A binder for the SKP1-like protein of green plants (Viridiplantae) faces a mixed surface: helices bearing aliphatic and aromatic side chains, interspersed with polar and charged groups. It must cover the greasy parts without leaving buried polar groups short of partners.

Target sequence: MDEKVKLRSADGEIFEVDADVAFSSLTIKNMIEDTGASTPVPVPNVNSKVLSKIIEYCNYHVEQERKAGNADEQTKSQLETESKRWDKDYINVDQAVLYDLILAANFLNIKGLLDLCCQTVAEIIKGKTPEQIRQYFHIKNDFTPEEEEEVRKENQWAFE

Starting antibody Fv: VH: QVQLVQSGAEVKKPGASVKVSCKASGYSFTKLPINWVRQAPRQGLEWMGMIVPIYGQTRYAQKFKDRVTMTRDTSTSTVYMELSSLRSEDTAVYYCARGSLVLLIRGFDYWGQGTLVTVSS VL: DIVMTQTPLSLSVTPGQPASISCRSSESLDESDELRFLYWYLHKPGQPPQLLIYLTSVRASGVPDRFSGSGSGTDFTLKISRVEAEDVGVYYCMQSSLFTSTFGGGTKVEIK

A model of the two together, with the target as the first chain:
Amino acid sequence: MDEKVKLRSADGEIFEVDADVAFSSLTIKNMIEDTGASTPVPVPNVNSKVLSKIIEYCNYHVEQERKAGNADEQTKSQLETESKRWDKDYINVDQAVLYDLILAANFLNIKGLLDLCCQTVAEIIKGKTPEQIRQYFHIKNDFTPEEEEEVRKENQWAFE
Amino acid sequence: QVQLVQSGAEVKKPGASVKVSCKASGYSFTKLPINWVRQAPRQGLEWMGMIVPIYGQTRYAQKFKDRVTMTRDTSTSTVYMELSSLRSEDTAVYYCARGSLVLLIRGFDYWGQGTLVTVSS
Amino acid sequence: DIVMTQTPLSLSVTPGQPASISCRSSESLDESDELRFLYWYLHKPGQPPQLLIYLTSVRASGVPDRFSGSGSGTDFTLKISRVEAEDVGVYYCMQSSLFTSTFGGGTKVEIK
Repeated sequence: MDEKVKLRSADGEIFEVDADVAFSSLTIKNMIEDTGASTPVPVPNVNSKVLSKIIEYCNYHVEQERKAGNADEQTKSQLETESKRWDKDYINVDQAVLYDLILAANFLNIKGLLDLCCQTVAEIIKGKTPEQIRQYFHIKNDFTPEEEEEVRKENQWAFE
Repeated sequence: QVQLVQSGAEVKKPGASVKVSCKASGYSFTKLPINWVRQAPRQGLEWMGMIVPIYGQTRYAQKFKDRVTMTRDTSTSTVYMELSSLRSEDTAVYYCARGSLVLLIRGFDYWGQGTLVTVSS
Repeated sequence: DIVMTQTPLSLSVTPGQPASISCRSSESLDESDELRFLYWYLHKPGQPPQLLIYLTSVRASGVPDRFSGSGSGTDFTLKISRVEAEDVGVYYCMQSSLFTSTFGGGTKVEIK
């Protein structure tokens, strides 16, 4: 029985992860239990960029759970504080990435990540007026694919 | 210019199935969920379920989970709702409705025109 | 599934008078102190439902300021400060729990 599982993203990239990391996703766990993991487990429609980000979350939290195992309450409290700080940095992403994570985490049934995303949406809208909320989320008018690309390009050049 | 255009009215016998289509246009189809909501005569709105087109993932209301199937065809930007084992109580107008860009914020912002399904012997 | 209970079942209102519609959920809808996924729709005969209020209190684009929503926990309210003839229809609350949703039973608003 291999301790490692191979995952295949929508764009064909292979990710090798520990079995307990893969089992953070109930969707992937069910796939493995139904068909085994002798070949790479397909993760359809989740591209490698998004899947890599999800694996990062799962790896971190599985490692924190391993550290907490038989630890005393003081150490568990310290680990929890570290995890909250890490989560804050992890989810400090633009709206497009946040939305991709919400959709993929829902598909993969990763409750901790879904909860983090929901809390992040709550923080984003905190203290905003209705018009500011509409502007931040582009609610009045969804962008066309062309407009989405233009907005993305305009924001990307700002890092030069 | 977001539009959801549904297939036409249907008349069915008890025990049959119906498959209603909803064609989306004017936005990036794959990442926004499509919900299905019905209204029977003199009754309220009833959420049936939803599909996220990019993954084909579905969530169904408990009442319908054994009889409803939602699918999509990304090449035509179309979702489908199939309700099986029809009863007279399933006579209703069936709507598709789009979730917002962020699923949690705006609920259902655009609705299809509705499809009347009549189940009669 | 979360159950949404609306009261009253119907209202008959003189034009220009206020109306108030109550919605109660079977579980708390508090995601945080300021975030509740609670929505209000108006369904007029012959039209698809129309979003009025999202996130408990935020008016959708084009919705007059005579409509207001409020609430927390399990108790939510839609108020119409001055009912007009165009406000006739059936009002629904809806909760959304990430990827699932539940409607209330509806409140029919009529003009006397």

Numbering runs sequentially along each chain. All structures and binding effects here are computed rather than measured, reflecting a structure prediction model's assessment of the interface. Each trial mutates the parent, the best design so far.

## Trial 1

Q: What happens on mutating heavy-chain lysine 31 to isoleucine and isoleucine 105 to tryptophan, plus light-chain glutamate 34 to aspartate? Lys31 forms a salt bridge with target Asp100, Ile105 touches target Val121 and Phe137, and Glu34 meets target Lys126.

A: Predicted affinity is much lower, and the model cannot place the antibody reliably. Losing the salt bridge or crowding in a tryptophan could each contribute.

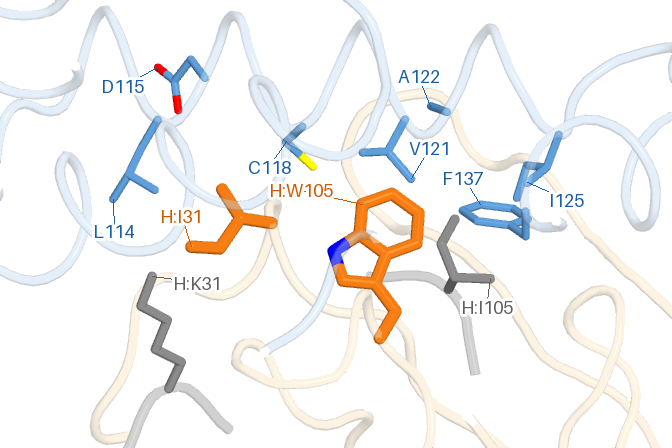
Heavy-chain isoleucine 105 to tryptophan and lysine 31 to isoleucine, old side chains gray and new orange, with target residues including Val121 and Phe137 blue. Here and below, any dashes link polar atoms that lie close in one sampled model; some don't hold up in repeat predictions, and the text doesn't count them.

## Trial 2

Q: What if heavy-chain leucine 101 and light-chain leucines 35 and 98 all change to valine? Leu101 makes a backbone hydrogen bond to target Tyr99, Leu35 touches target Ala122 and Ile125, and Leu98 touches target Leu114.

A: Predicted binding is reduced. The antibody shifts, with Val101 against target Tyr99, and neither light-chain valine holds a steady contact, probably because valine lacks leucine's reach.

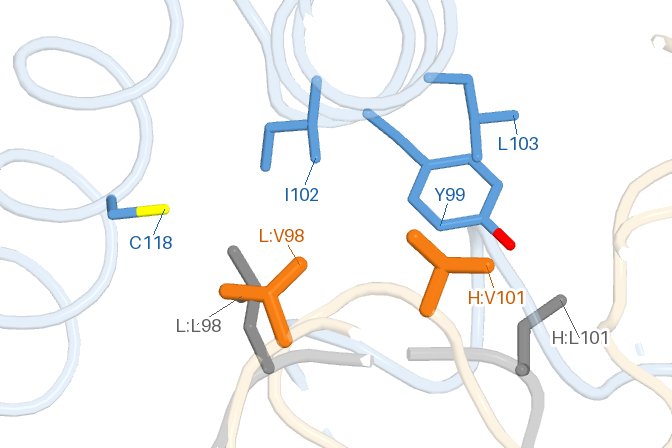
Heavy-chain leucine 101 and light-chain leucine 98 to valine near target Tyr99 and Cys118, with the parent overlaid on the new pose.

## Trial 3

Q: How about heavy-chain tyrosine 55 to histidine, with light-chain glutamate 31 to asparagine and phenylalanine 99 to isoleucine? Tyr55 nestles among target Asn45, Val46, Leu103, Ala104 and Phe107. Glu31 has no steady partner, and Phe99 touches target Leu103 and Asn106.

A: The variant is far less likely to bind, by the model, and its placement is uncertain. Replacing both large rings may sacrifice hydrophobic packing.

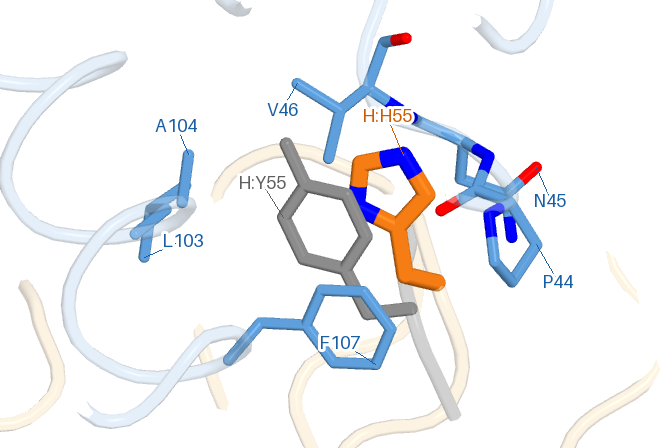
Heavy-chain tyrosine 55 to histidine, overlaid on the parent's pose beside target Asn45, Leu103 and Phe107.

## Trial 4

Q: What follows from heavy-chain lysine 31 to histidine and arginine 59 to glutamine, plus light-chain glutamate 34 to aspartate? Lys31 pairs with target Asp100, Arg59 hydrogen-bonds to target Asn106, and Glu34 touches target Lys126.

A: Predicted binding is sharply reduced, with no dependable pose. Histidine is mostly neutral and glutamine is shorter than arginine, so both polar links may suffer.

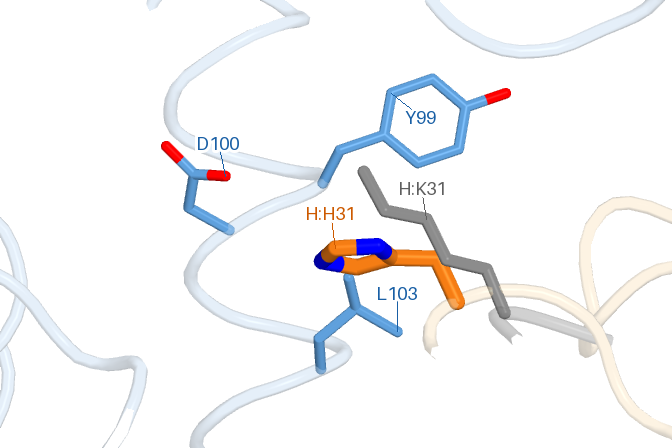
Heavy-chain lysine 31 to histidine, with target Tyr99, Asp100 and Leu103.

## Trial 5

Q: What does heavy-chain tyrosine 55 to arginine do alone? This CDR-H2 ring lies between the target's Asn45 loop and Leu103 helix.

A: Predicted affinity is far lower, and the pose is unresolved. A flexible, charged side chain apparently cannot replace a flat ring in this largely nonpolar niche.

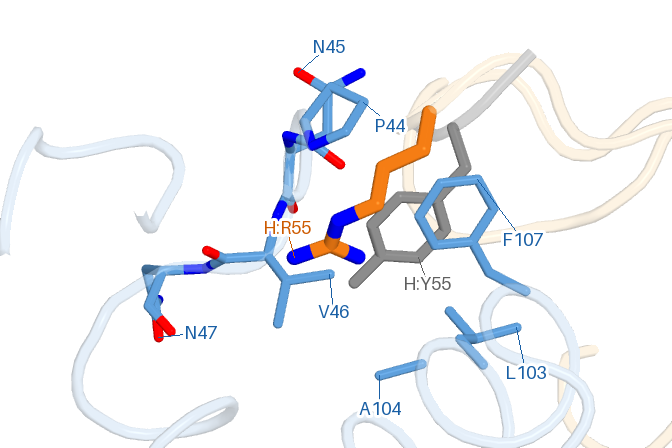
Heavy-chain tyrosine 55 to arginine, overlaid on the parent's pose near target Val46, Leu103 and Phe107.

## Trial 6

Q: And heavy-chain tyrosine 55 to alanine and arginine 59 to glutamine, with light-chain tyrosine 54 to tryptophan? Tyr55 fills that niche, Arg59 bonds to target Asn106, and framework Tyr54 touches target Ile139.

A: Predicted binding is reduced, and no reliable pose emerges. Emptying the niche is a plausible cause, though the contacts do not explain why the loss is milder than with arginine.

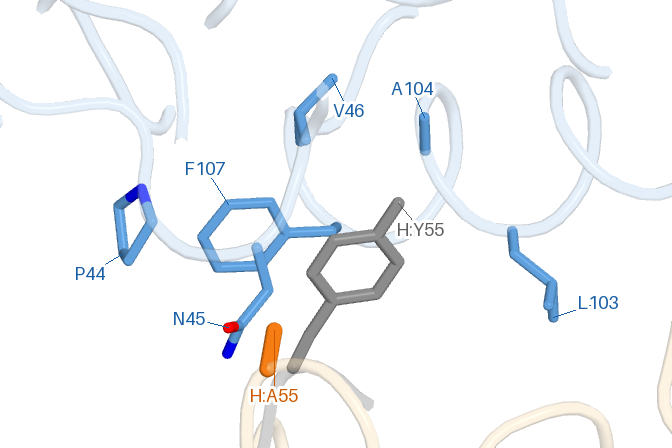
Heavy-chain tyrosine 55 to alanine, overlaid on the parent's pose near target Val46, Ala104 and Phe107.

## Trial 7

Q: What comes of heavy-chain valine 52 to isoleucine and arginine 106 to isoleucine, plus light-chain glutamate 31 to leucine? Val52 touches target Leu103, Arg106 touches target Ile139, and Glu31 lacks a steady contact.

A: Predicted affinity is higher, and this becomes the parent. Both isoleucines keep those partners, while Leu31 stays unengaged. As the pose shifts, light-chain Leu35 gains target Cys118 and Val121, light-chain Phe37 gains target Ile125, and heavy-chain Asp109 leaves the like-charged target Asp142. Added packing and less repulsion may explain the gain, but no single mutation can be credited.

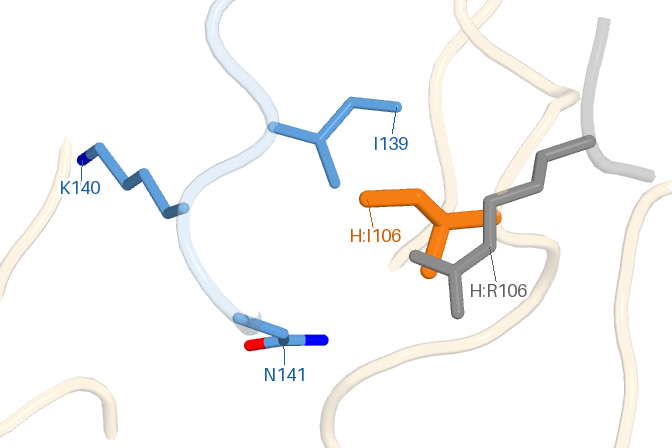
Heavy-chain arginine 106 to isoleucine, with target Ile139, Lys140 and Asn141.

## Trial 8

Q: Heavy-chain Gln57 rests against target Phe107. What is the effect of glutamine 57 to isoleucine?

A: By the model, binding is much less likely, with no trustworthy pose. Isoleucine branches close to the backbone and may fit this part of CDR-H2 poorly.

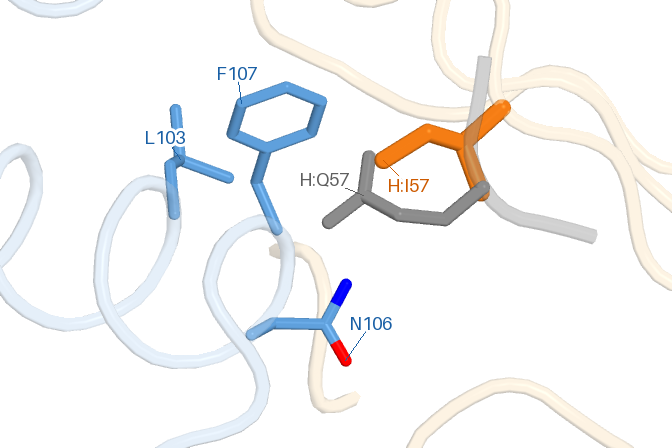
Heavy-chain glutamine 57 to isoleucine, with target Leu103, Asn106 and Phe107.

## Trial 9

Q: What about heavy-chain lysine 31 to valine, leucine 32 to arginine and tyrosine 55 to glutamine? Lys31 engages target Tyr99, Asp100 and Leu103, Leu32 grazes target Tyr99, and Tyr55 occupies its niche.

A: Predicted affinity is much lower, and the new contacts are uncertain. Removing both the salt bridge and the ring is a likely reason.

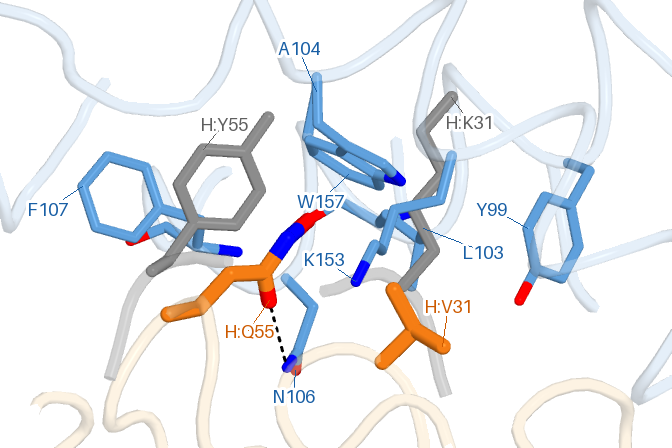
Heavy-chain tyrosine 55 to glutamine and lysine 31 to valine, with target Tyr99, Leu103 and Phe107.

## Trial 10

Q: How do heavy-chain serine 28 to threonine, glutamine 57 to glycine and valine 102 to isoleucine fare? The originals touch target Phe159, Phe107 and Tyr99, respectively.

A: Predicted binding is greatly reduced, without a convincing pose. Glycine may surrender useful contact, or isoleucine may crowd CDR-H3; their effects cannot be separated.

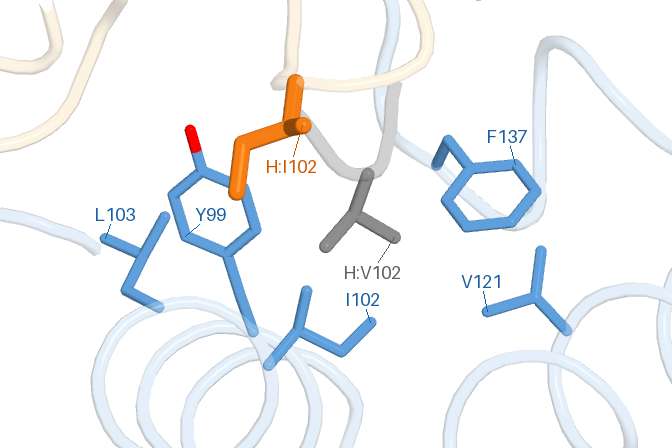
Heavy-chain valine 102 to isoleucine, overlaid on the parent's pose near target Tyr99, Val121 and Phe137.

## Trial 11

Q: Heavy-chain Ile106, in CDR-H3, touches target Ile139. What does isoleucine 106 to leucine do?

A: Predicted affinity is lower. Leu106 meets target Pro130, Ile133 and Arg134 in a shifted pose. Heavy-chain Gly26 gains hydrogen bonds, but heavy-chain Ile54, Gln57 and Ile105 lose target Asn45, Phe107 and Phe137, respectively. Different branching seems to draw the antibody away from more useful contacts.

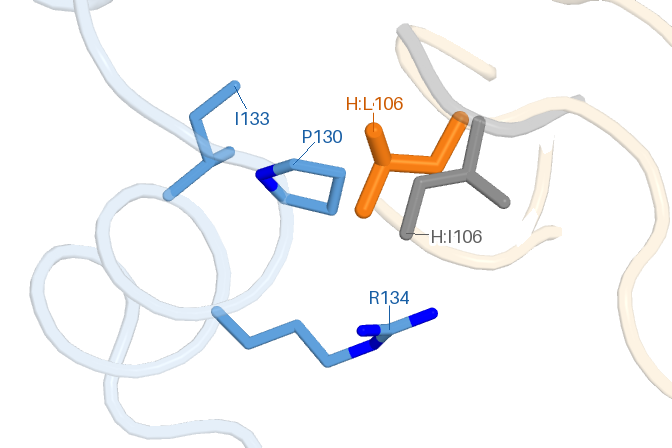
Heavy-chain isoleucine 106 to leucine near target Pro130, Ile133 and Arg134, with the parent overlaid on the new pose.

## Trial 12

Q: Heavy-chain Val102 lies against target Tyr99. What happens with valine 102 to glycine?

A: Predicted binding is improved, making this the parent. Gly102 only brushes target Phe137. The pose shifts, giving light-chain Arg59 a backbone hydrogen bond to target Arg134, while heavy-chain Lys31 loses target Leu103. Less bulk or more flexibility may let CDR-H3 settle better.

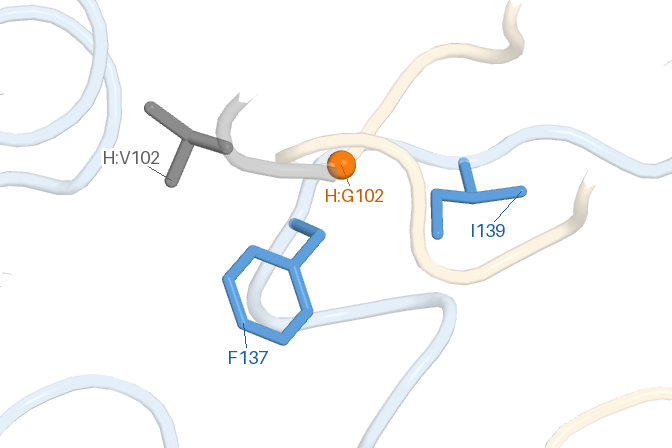
Heavy-chain valine 102 to glycine near target Phe137 and Ile139, with the parent overlaid on the new pose.

## Trial 13

Q: What results from heavy-chain lysine 31 to glutamate and tyrosine 55 to aspartate, plus light-chain phenylalanine 99 to tyrosine? Lys31 pairs with target Asp100, Tyr55 fills its niche, and Phe99 touches target Leu103 and Asn106.

A: The model finds binding far less likely. In a different pose, Glu31 hydrogen-bonds to target Asn141, Asp55 has no steady partner, and light-chain Tyr99 skims target Leu103, Asn106 and Phe107. Negative charge probably suits neither the vicinity of Asp100 nor the nonpolar niche.

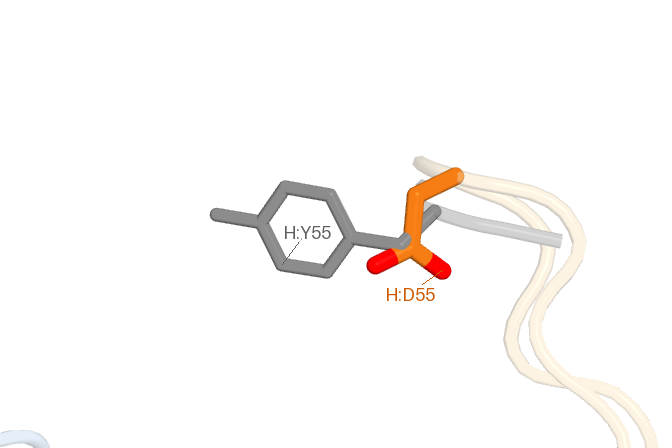
Heavy-chain tyrosine 55 to aspartate, with the parent overlaid on the new pose.

## Trial 14

Q: What about heavy-chain serine 28 to threonine and glycine 99 to threonine, with light-chain arginine 36 to leucine? None of the originals steadily touches the target.

A: This variant is more likely to bind, by the model, and becomes the parent. The new residues also lack steady contacts, but the pose shifts. Heavy-chain Leu103, Leu104 and Ile106 gain target Gln95, Tyr99 and Phe137, respectively, while heavy-chain Gln57 stops packing against target Phe107 and light-chain Leu98 leaves target Leu114. The benefit is presumably indirect, perhaps through loop shape.

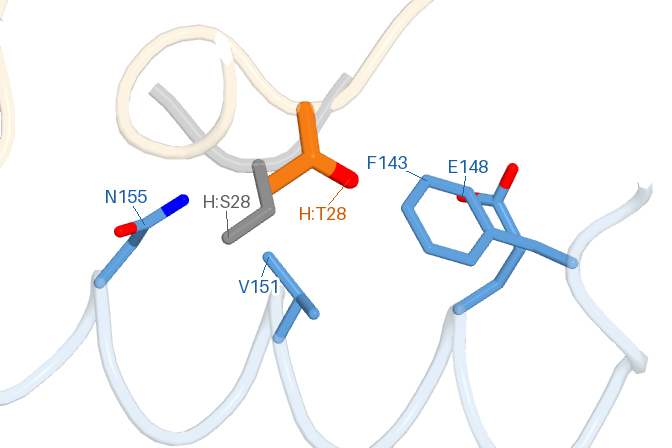
Heavy-chain serine 28 to threonine, with target Phe143, Glu148, Val151 and Asn155.

## Trial 15

Q: Heavy-chain Gln57 now hydrogen-bonds to target Asn106 and the backbone of Asn106 and Phe107. How does glutamine 57 to phenylalanine fare?

A: Predicted binding is essentially unchanged, so the parent stays. Phe57 leans on target Asn106, heavy-chain Arg59 loses its bond there, and some light-chain packing disappears. The ring's contact may offset these losses.

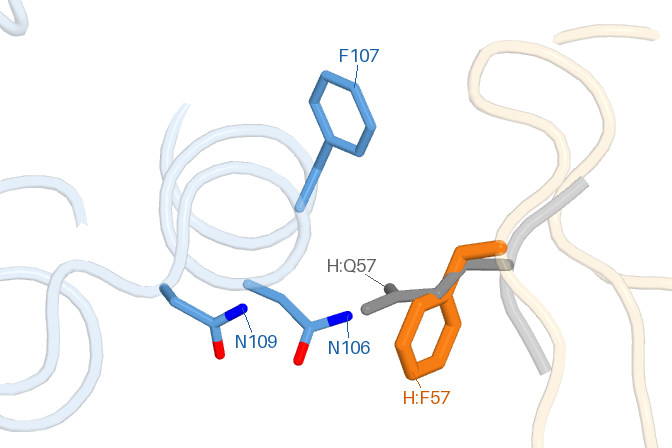
Heavy-chain glutamine 57 to phenylalanine, with target Asn106, Phe107 and Asn109.

## Trial 16

Q: Heavy-chain Ile105 touches target Val121 and Phe137. What does isoleucine 105 to valine do?

A: Predicted affinity is about the same, and the parent is kept. Val105 retains target Phe137 and trades Val121 for Ile125, apparently an even exchange.

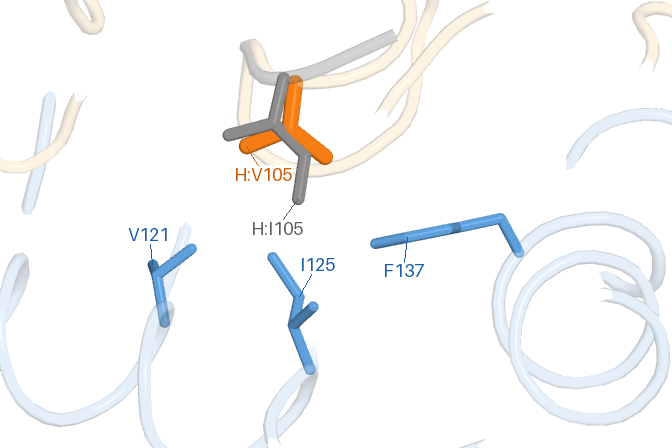
Heavy-chain isoleucine 105 to valine, with target Val121, Ile125 and Phe137.

## What the target wants

The best design comes from trial 14, with predicted affinity far higher than at the start. It carries heavy-chain Thr28, Ile52, Thr99, Gly102 and Ile106, plus light-chain Leu31 and Leu36, and its interface is modelled with confidence.

Final sequence: VH: QVQLVQSGAEVKKPGASVKVSCKASGYTFTKLPINWVRQAPRQGLEWMGMIIPIYGQTRYAQKFKDRVTMTRDTSTSTVYMELSSLRSEDTAVYYCARTSLGLLIIGFDYWGQGTLVTVSS VL: DIVMTQTPLSLSVTPGQPASISCRSSESLDLSDELLFLYWYLHKPGQPPQLLIYLTSVRASGVPDRFSGSGSGTDFTLKISRVEAEDVGVYYCMQSSLFTSTFGGGTKVEIK

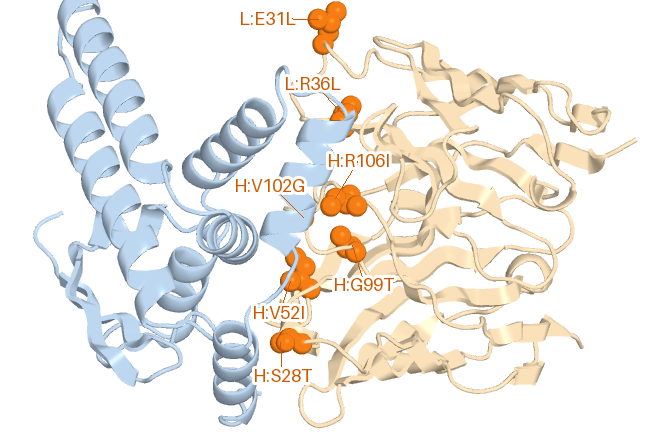
The whole final complex, target pale blue and binder pale orange, with side chains that differ from the start as orange spheres.

The predictions favor an aliphatic CDR-H3, with heavy-chain Leu103, Leu104, Ile105 and Ile106 covering the patch around target Tyr99, Val121 and Phe137. In that loop they prefer glycine to valine at 102 and isoleucine to leucine at 106, and accept valine at 105. Light-chain Leu35, Phe37, Leu55, Val58, Leu98 and Phe99 extend the nonpolar cover from target Leu114 to Ile133.

They also favor keeping aromatic heavy-chain Tyr55 in its niche, positive heavy-chain Lys31 beside target Asp100, and hydrogen-bonding heavy-chain Gln57 and Arg59 at target Asn106, although phenylalanine is tolerated at 57. The case for Lys31 and Arg59 is less certain, since neither is mutated alone.

The predictions argue against arginine at heavy-chain 55 and isoleucine at heavy-chain 57. Combined mutations also caution against other replacements of Tyr55, reversing the charge of Lys31, or shortening light-chain Leu35 and Leu98.